The target is the bacterial anaerobic ribonucleoside-triphosphate reductase-activating protein.

Target sequence: MRYGEIKKCDIANGEGVRVSLFVSGCTHHCKGCFNEATWDFDYGKEFTQETEEEILKALEPEYVNGLSVLGGEPFEPQNQRVLVPFLKKVKERYPGKTIWCYTGYLFDRELCKKSRARCEVTDEMLALLDVLVDGRFVEEKKNIMLLFRGSSNQRLIDVKKSLEQGSVAEWNPTIKRGID

Starting minibinder: MSKKEAEEELEKRKELKKLIDEVIKDFFSEDSYSYSGYGNLDSLYANMYQFLKARGNLDLYREFVKKVREELQ

In silico complex, binder last:
Amino acid sequence: MRYGEIKKCDIANGEGVRVSLFVSGCTHHCKGCFNEATWDFDYGKEFTQETEEEILKALEPEYVNGLSVLGGEPFEPQNQRVLVPFLKKVKERYPGKTIWCYTGYLFDRELCKKSRARCEVTDEMLALLDVLVDGRFVEEKKNIMLLFRGSSNQRLIDVKKSLEQGSVAEWNPTIKRGID
Amino acid sequence: MSKKEAEEELEKRKELKKLIDEVIKDFFSEDSYSYSGYGNLDSLYANMYQFLKARGNLDLYREFVKKVREELQ
């Protein structure tokens, strides 16, 4: 797996202060994608044990609320296979910190059911997440007033609650928009 | 409040100011793919407002907004 960037103080891609991992590789090819280079699985740097240690160190400060995984498509099967062992390390090291993931796949239709995104680790990857932001970016539905989303078709999913109840449970932000 | 407690609060406040600068630097770093179209100011403002409010330093929010506006021109 390769990645484009690691941000250590990201407050735009999830609730709270986050470490954000921007993976490479995407088969969605959405219209209006800002960086088509992220479609290429060979783009960026190699994700190694040293990369994992860098992220784990960056997660240590108390003001860091957790990890966000986004970029290209984290749920491409080859990315899932690399991410799952790593996300387990994050949960073991920091059980009180959250894991957010952004995906162009649909949780209930493509990740919980047979699709090109499902592989042998998909159920395990879902179980490691606290919040999933699902749905492809749709330029015609772009709305800069949405918290943690780029377009109005995207959902904030409470993954644990959704798996427990067998249906989509929305995750509700605890914050309000900052208005002066 | 004891002298020691006041010094500890001042040090925490200095670390919050440093964090504000790091957050702004990180948000405005040049990286078009890093945002997936979600690098919106409302999320930035909402997160920082609640973070500072929870830590009793909401007065630093105005400083944060001023610095963000300076970056936007």

Every structure and binding outcome here is a prediction, with no affinity measurement behind it.

What happens with the binder changes p.Asp26Ser and p.Arg69Glu, when Asp26 in helix 1 pairs with target Lys7 near the like-charged Asp10, and Arg69 in helix 3 pairs with target Asp180? Predicted binding is about the same, so the starting design remains the current lead. Ser26 hydrogen-bonds through its backbone to target Lys7, while Glu69 finds no lasting partner. Reduced repulsion may offset the lost salt bridges.

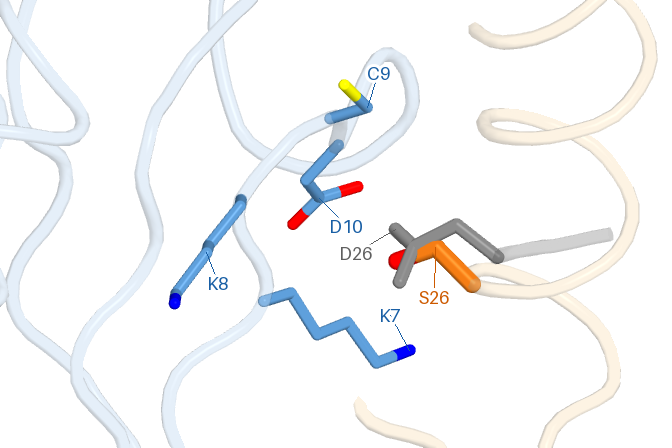
p.Asp26Ser, with the old side chain gray, the new one orange, and target Lys7 and Asp10 blue. In every panel, a dashed line is a polar contact in that particular model; only those that persist from model to model count as bonds in the text.

How does the binder's loop take p.Tyr33Asp and p.Ser34Ile? Tyr33 hydrogen-bonds to the target's Gly4 backbone and rests against its Glu5, Phe22, Asn35 and Tyr43; Ser34 only grazes the surface. The design ranks about level and is set aside. Neither new residue can be placed reliably, so contacts cannot explain the result.

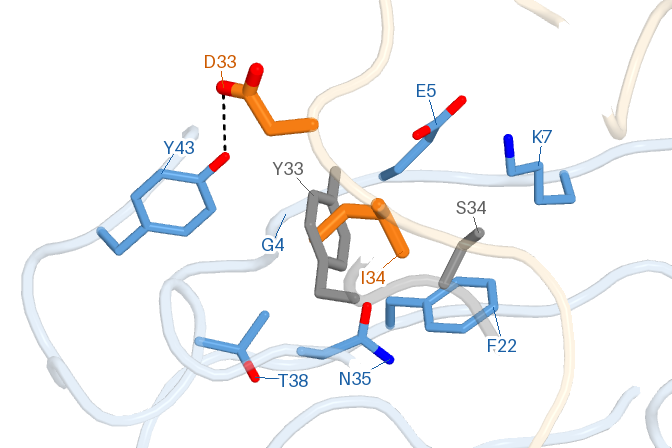
p.Tyr33Asp and p.Ser34Ile near target Glu5, Phe22 and Asn35.

What about p.Arg55Phe, in helix 2, where the binder's arginine forms a salt bridge with target Glu62? This change is predicted to weaken binding and is dropped. The ring's position is uncertain, but losing the charge pair is a plausible cost.

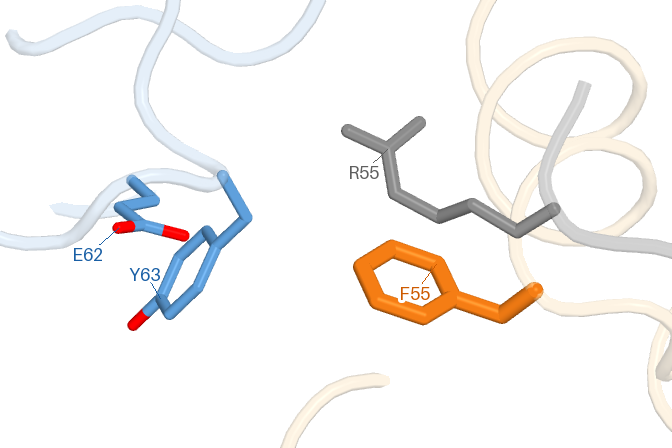
p.Arg55Phe beside target Glu62 and Tyr63.

In binder helix 1, Glu22 brushes target Cys9 and Val23 leans on target Ile11, so what follows from p.Glu22Ala with p.Val23Leu? The prediction hardly moves, and the current lead stays. Leu23 reaches both target residues while Ala22 loses touch, perhaps an even trade.

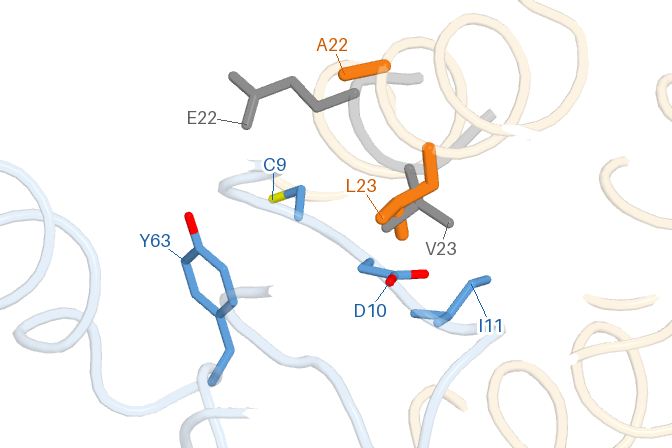
p.Glu22Ala and p.Val23Leu with target Cys9 and Ile11.

What does p.Asp31Pro do to a binder loop whose aspartate sits near target Glu5, another acid? The modelled interaction gets stronger, making this the current lead. Pro31 lies against target Glu5 and Phe22 and makes a backbone hydrogen bond to Lys7, while binder Asp26 gains hydrogen bonds to the target backbone at Lys8 and Cys9. Proline probably helps by removing repulsion and stiffening the loop.

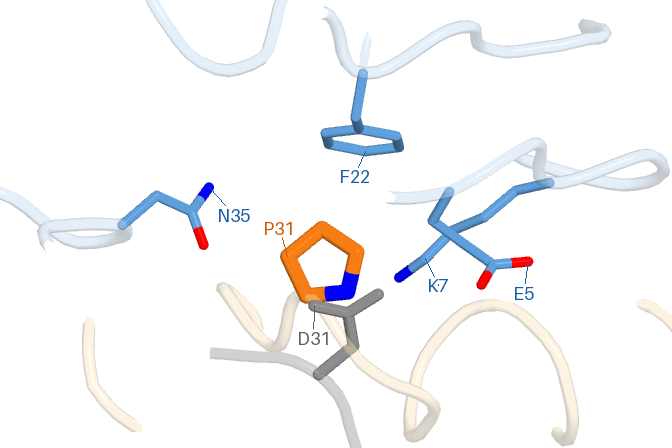
p.Asp31Pro among target Glu5, Lys7 and Phe22.

Does p.Ser34Gly matter, given that this binder loop serine now has no regular partner? Predicted binding holds steady, and the change is not kept. Glycine only skims target Phe22 and Phe34, apparently adding little.

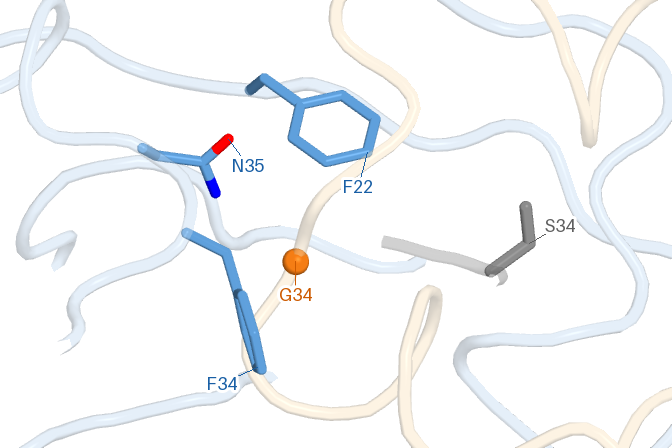
p.Ser34Gly near target Phe22 and Phe34, with the old binder overlaid on the new pose.

Where do p.Val23Ala and p.Glu30Pro take the binder, with Val23 touching target Cys9 and Ile11, and loop residue Glu30 grazing target Glu5 and Lys7? This step comes out ahead in the prediction, and both changes are kept. Ala23 still meets target Ile11, as binder Phe64 now does too, and Pro30 retains the light contacts. A closer helix fit or a stiffer loop could be responsible; the step cannot separate them.

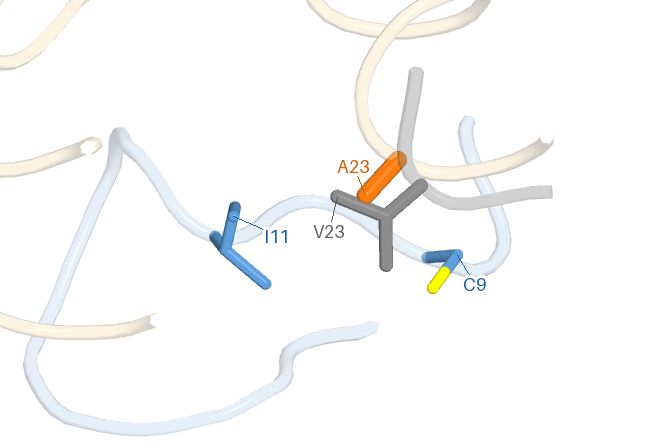
p.Val23Ala against target Cys9 and Ile11.

How does p.Arg55Phe fare in this background, where binder Arg55 merely brushes target Tyr63? It ranks worse, so arginine stays. Phenylalanine makes the same faint contact, which leaves the loss unexplained.

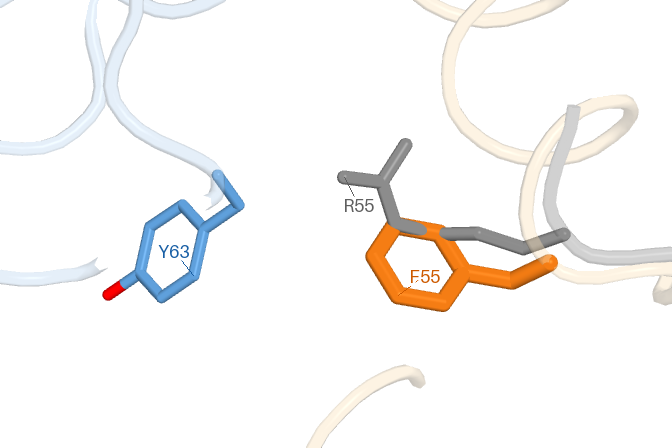
p.Arg55Phe next to target Tyr63.

What should we expect from p.Gln50Ala and p.Val65Lys, when Gln50 in binder helix 2 rests on target Ile175 and Val65 in helix 3 has no stable contact? The result is a better predicted binder and becomes the current lead. Ala50 scarcely reaches target Ile175, Lys65 lies against target Asp180 and hydrogen-bonds to its backbone, and binder Tyr61 bonds to the target's Ile179 backbone. Lysine may suit this acidic chain end, though neither change is tested alone.

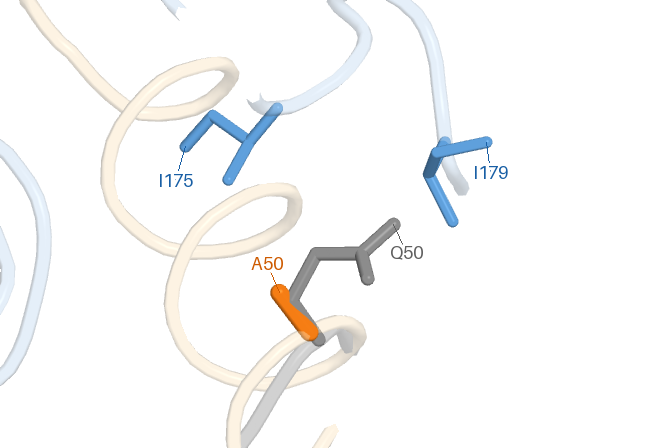
p.Gln50Ala with target Ile175 and Ile179.

What if p.Leu19Asp, p.Leu44Trp and p.Ala46Tyr arrive together? Leu19 in binder helix 1 contacts target Tyr63, while Leu44 and Ala46 in helix 2 contact target Ile11 and Ile175, respectively. The modelled interaction gets much weaker, and all are discarded. None of the new residues has a dependable position. Charge in a hydrophobic patch or crowding by the large rings could be to blame.

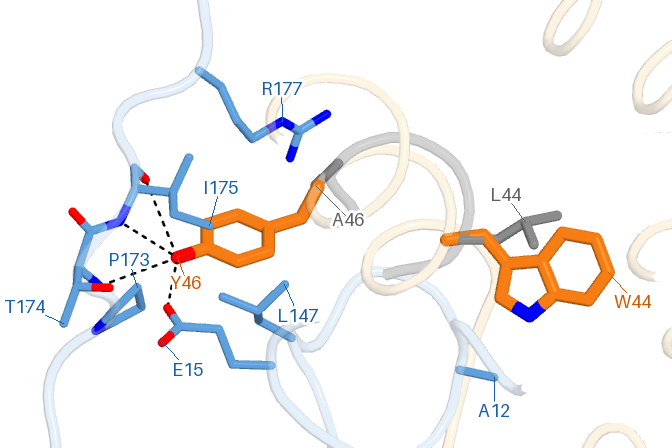
p.Leu44Trp and p.Ala46Tyr near target Ala12, Glu15 and Ile175.

What comes of p.Ser36Gly, at a binder loop position just within reach of target Lys142? The ranking is essentially unchanged, and serine remains. Glycine brushes target Phe34 and Gly150 instead, seemingly exchanging one marginal arrangement for another.

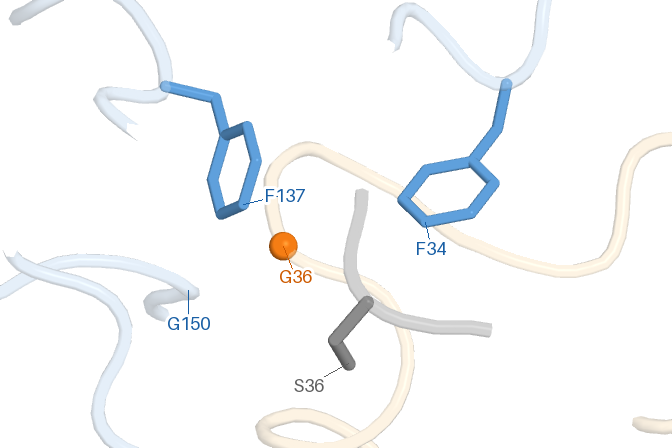
p.Ser36Gly near target Phe34 and Gly150, with the old binder superimposed on the new pose.

And p.Leu44Ala, where the binder's leucine sits against target Ile11? It is predicted to strengthen binding and joins the current lead. Alanine preserves the contact, suggesting that a methyl group is enough here and lets helix 2 settle more comfortably.

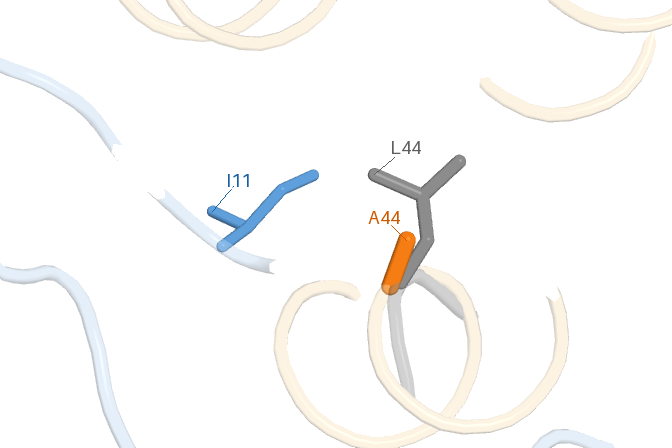
p.Leu44Ala facing target Ile11.

With binder Arg55 again forming a salt bridge to target Glu62, what does p.Arg55Phe do now? It comes out behind in the prediction and is rejected. The ring holds no consistent contact. Arginine is thus preferred with or without a visible bridge, perhaps because its charge complements this region even at a distance.

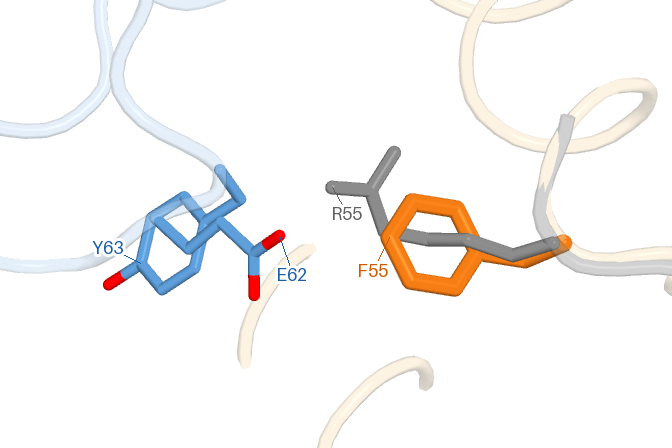
p.Arg55Phe with target Glu62 and Tyr63.

How does binder helix 2 respond to p.Asp42Pro, which replaces the salt-bridge partner of target Arg177? The modelled interaction is about as strong as before, and the current lead stands. Pro42 nestles against target Met145 and Arg177, while binder Tyr35 leaves target Phe137. Proline is often tolerated near a helix's start, and its packing may balance the losses.

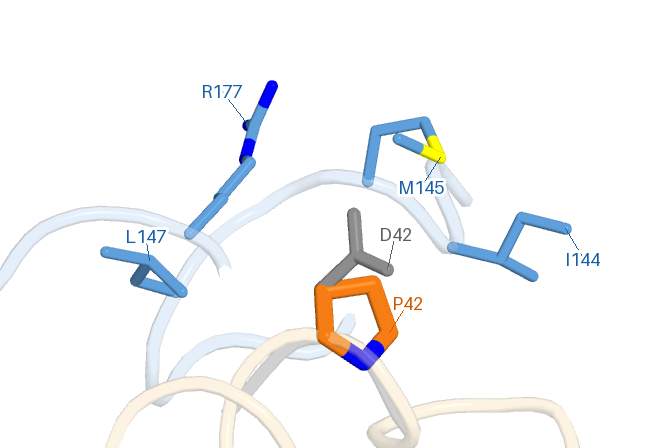
p.Asp42Pro near target Met145 and Arg177.

What happens when p.Asp42Pro is combined with p.Tyr33Ser and p.Phe51Val? Binder Asp42 pairs with target Arg177, Tyr33 now touches target Tyr102 and hydrogen-bonds to target Gln154, and Phe51 in helix 2 covers target Val17 and Tyr63. This step ranks better and is carried forward whole. Ser33 grazes target Phe22 and Asn35, Pro42 meets target Met145, and Val51 keeps target Val17. Binder Glu15 now reaches target Tyr63, and binder Leu19 adds target Cys9 and Val17. The smaller valine may make room for helix 1, but only proline has been tried alone, with no clear effect.

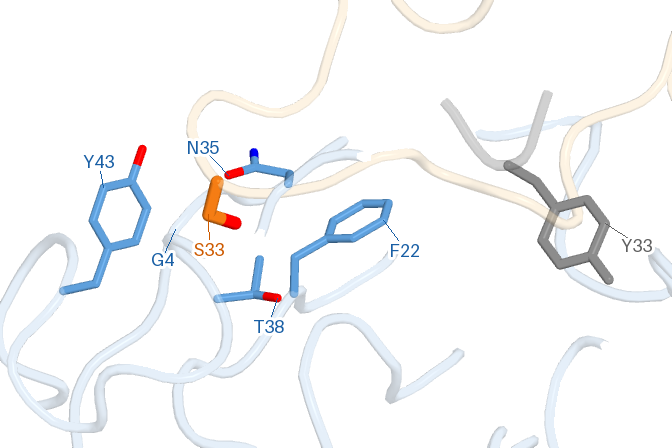
p.Tyr33Ser near target Phe22 and Asn35, with the old binder laid over the new pose.

Binder Ala23 and Ala50 now rest on target Ile11 and Ile175, respectively, so what do p.Ala23Met and p.Ala50Val bring? They give a far poorer predicted binder, and the alanines stay. Both contacts persist and Met23 adds target Val17, but binder Glu15 and Leu19 lose their recent gains. Extra bulk at either position may prop helix 1 away from the target.

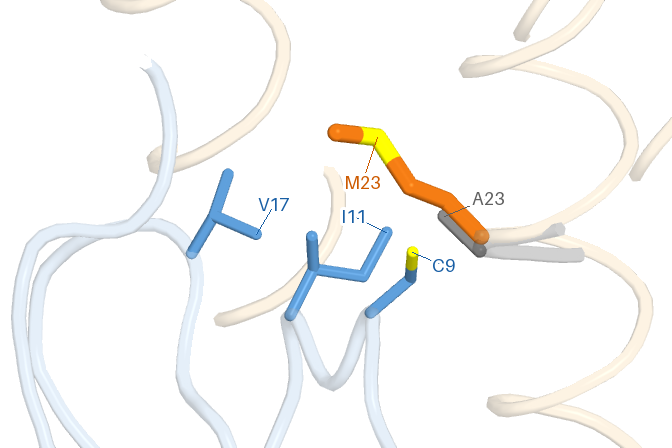
p.Ala23Met among target Cys9, Ile11 and Val17.

What is the effect of p.Phe27Leu, p.Ser36Gly and p.Tyr38Glu? Phe27 in binder helix 1 lies on target Ala12; in the loop, Ser36 skims target Asn13 and Tyr38 leans on target Tyr102. The prediction is roughly a tie, and none is adopted. Leu27 barely reaches target Ala12 and both loop residues disengage, but a new backbone hydrogen bond between binder Ala44 and target Ile11 may compensate.

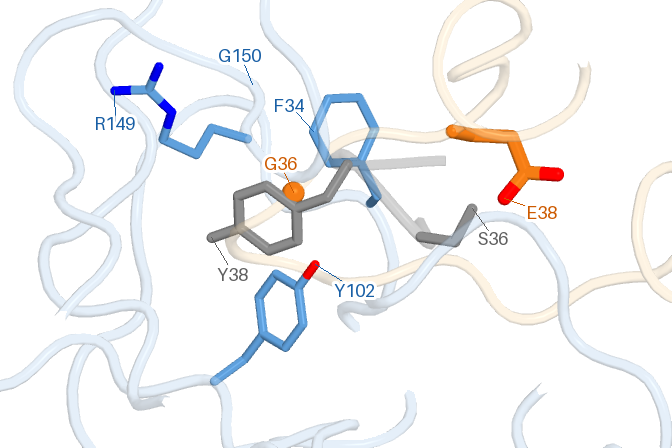
p.Ser36Gly and p.Tyr38Glu near target Phe34 and Tyr102, with the old binder overlaid on the new pose.

The best design ranks far better than the start and has a confidently predicted interface. It carries p.Val23Ala, p.Glu30Pro, p.Asp31Pro, p.Tyr33Ser, p.Asp42Pro, p.Leu44Ala, p.Gln50Ala, p.Phe51Val and p.Val65Lys.

Its sequence is: MSKKEAEEELEKRKELKKLIDEAIKDFFSPPSSSYSGYGNLPSAYANMYAVLKARGNLDLYREFKKKVREELQ

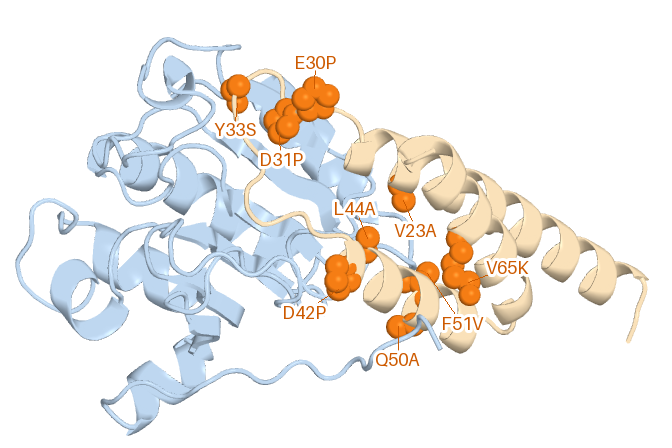
The final complex, with the target pale blue, the binder pale orange and side chains that differ from the start as orange spheres.

So what does this target want? The predictions favor a close hydrophobic fit around its Ile11, supplied by binder Ala23, Ala44, Met48 and Phe64. Binder Leu19 and Val51 cover target Val17, while Ala46 and Ala50 meet target Ile175. The case for a small side chain is cleanest at position 44; at 23, 50 and 51 it rests on combined changes. The binder's polar Asp26, Asn40, Ser43 and Asn47 hydrogen-bond to the target backbone, although Asp26 appears replaceable and the others are untested.

The predictions also favor proline at binder position 31, against target Glu5 and Phe22, and arginine at 55, near target Glu62, while loop positions 34 and 36 tolerate glycine. They argue against aspartate at 31 and phenylalanine at 55 and, less certainly, against an acid at 19 or substantial added bulk across 23, 44, 46 and 50.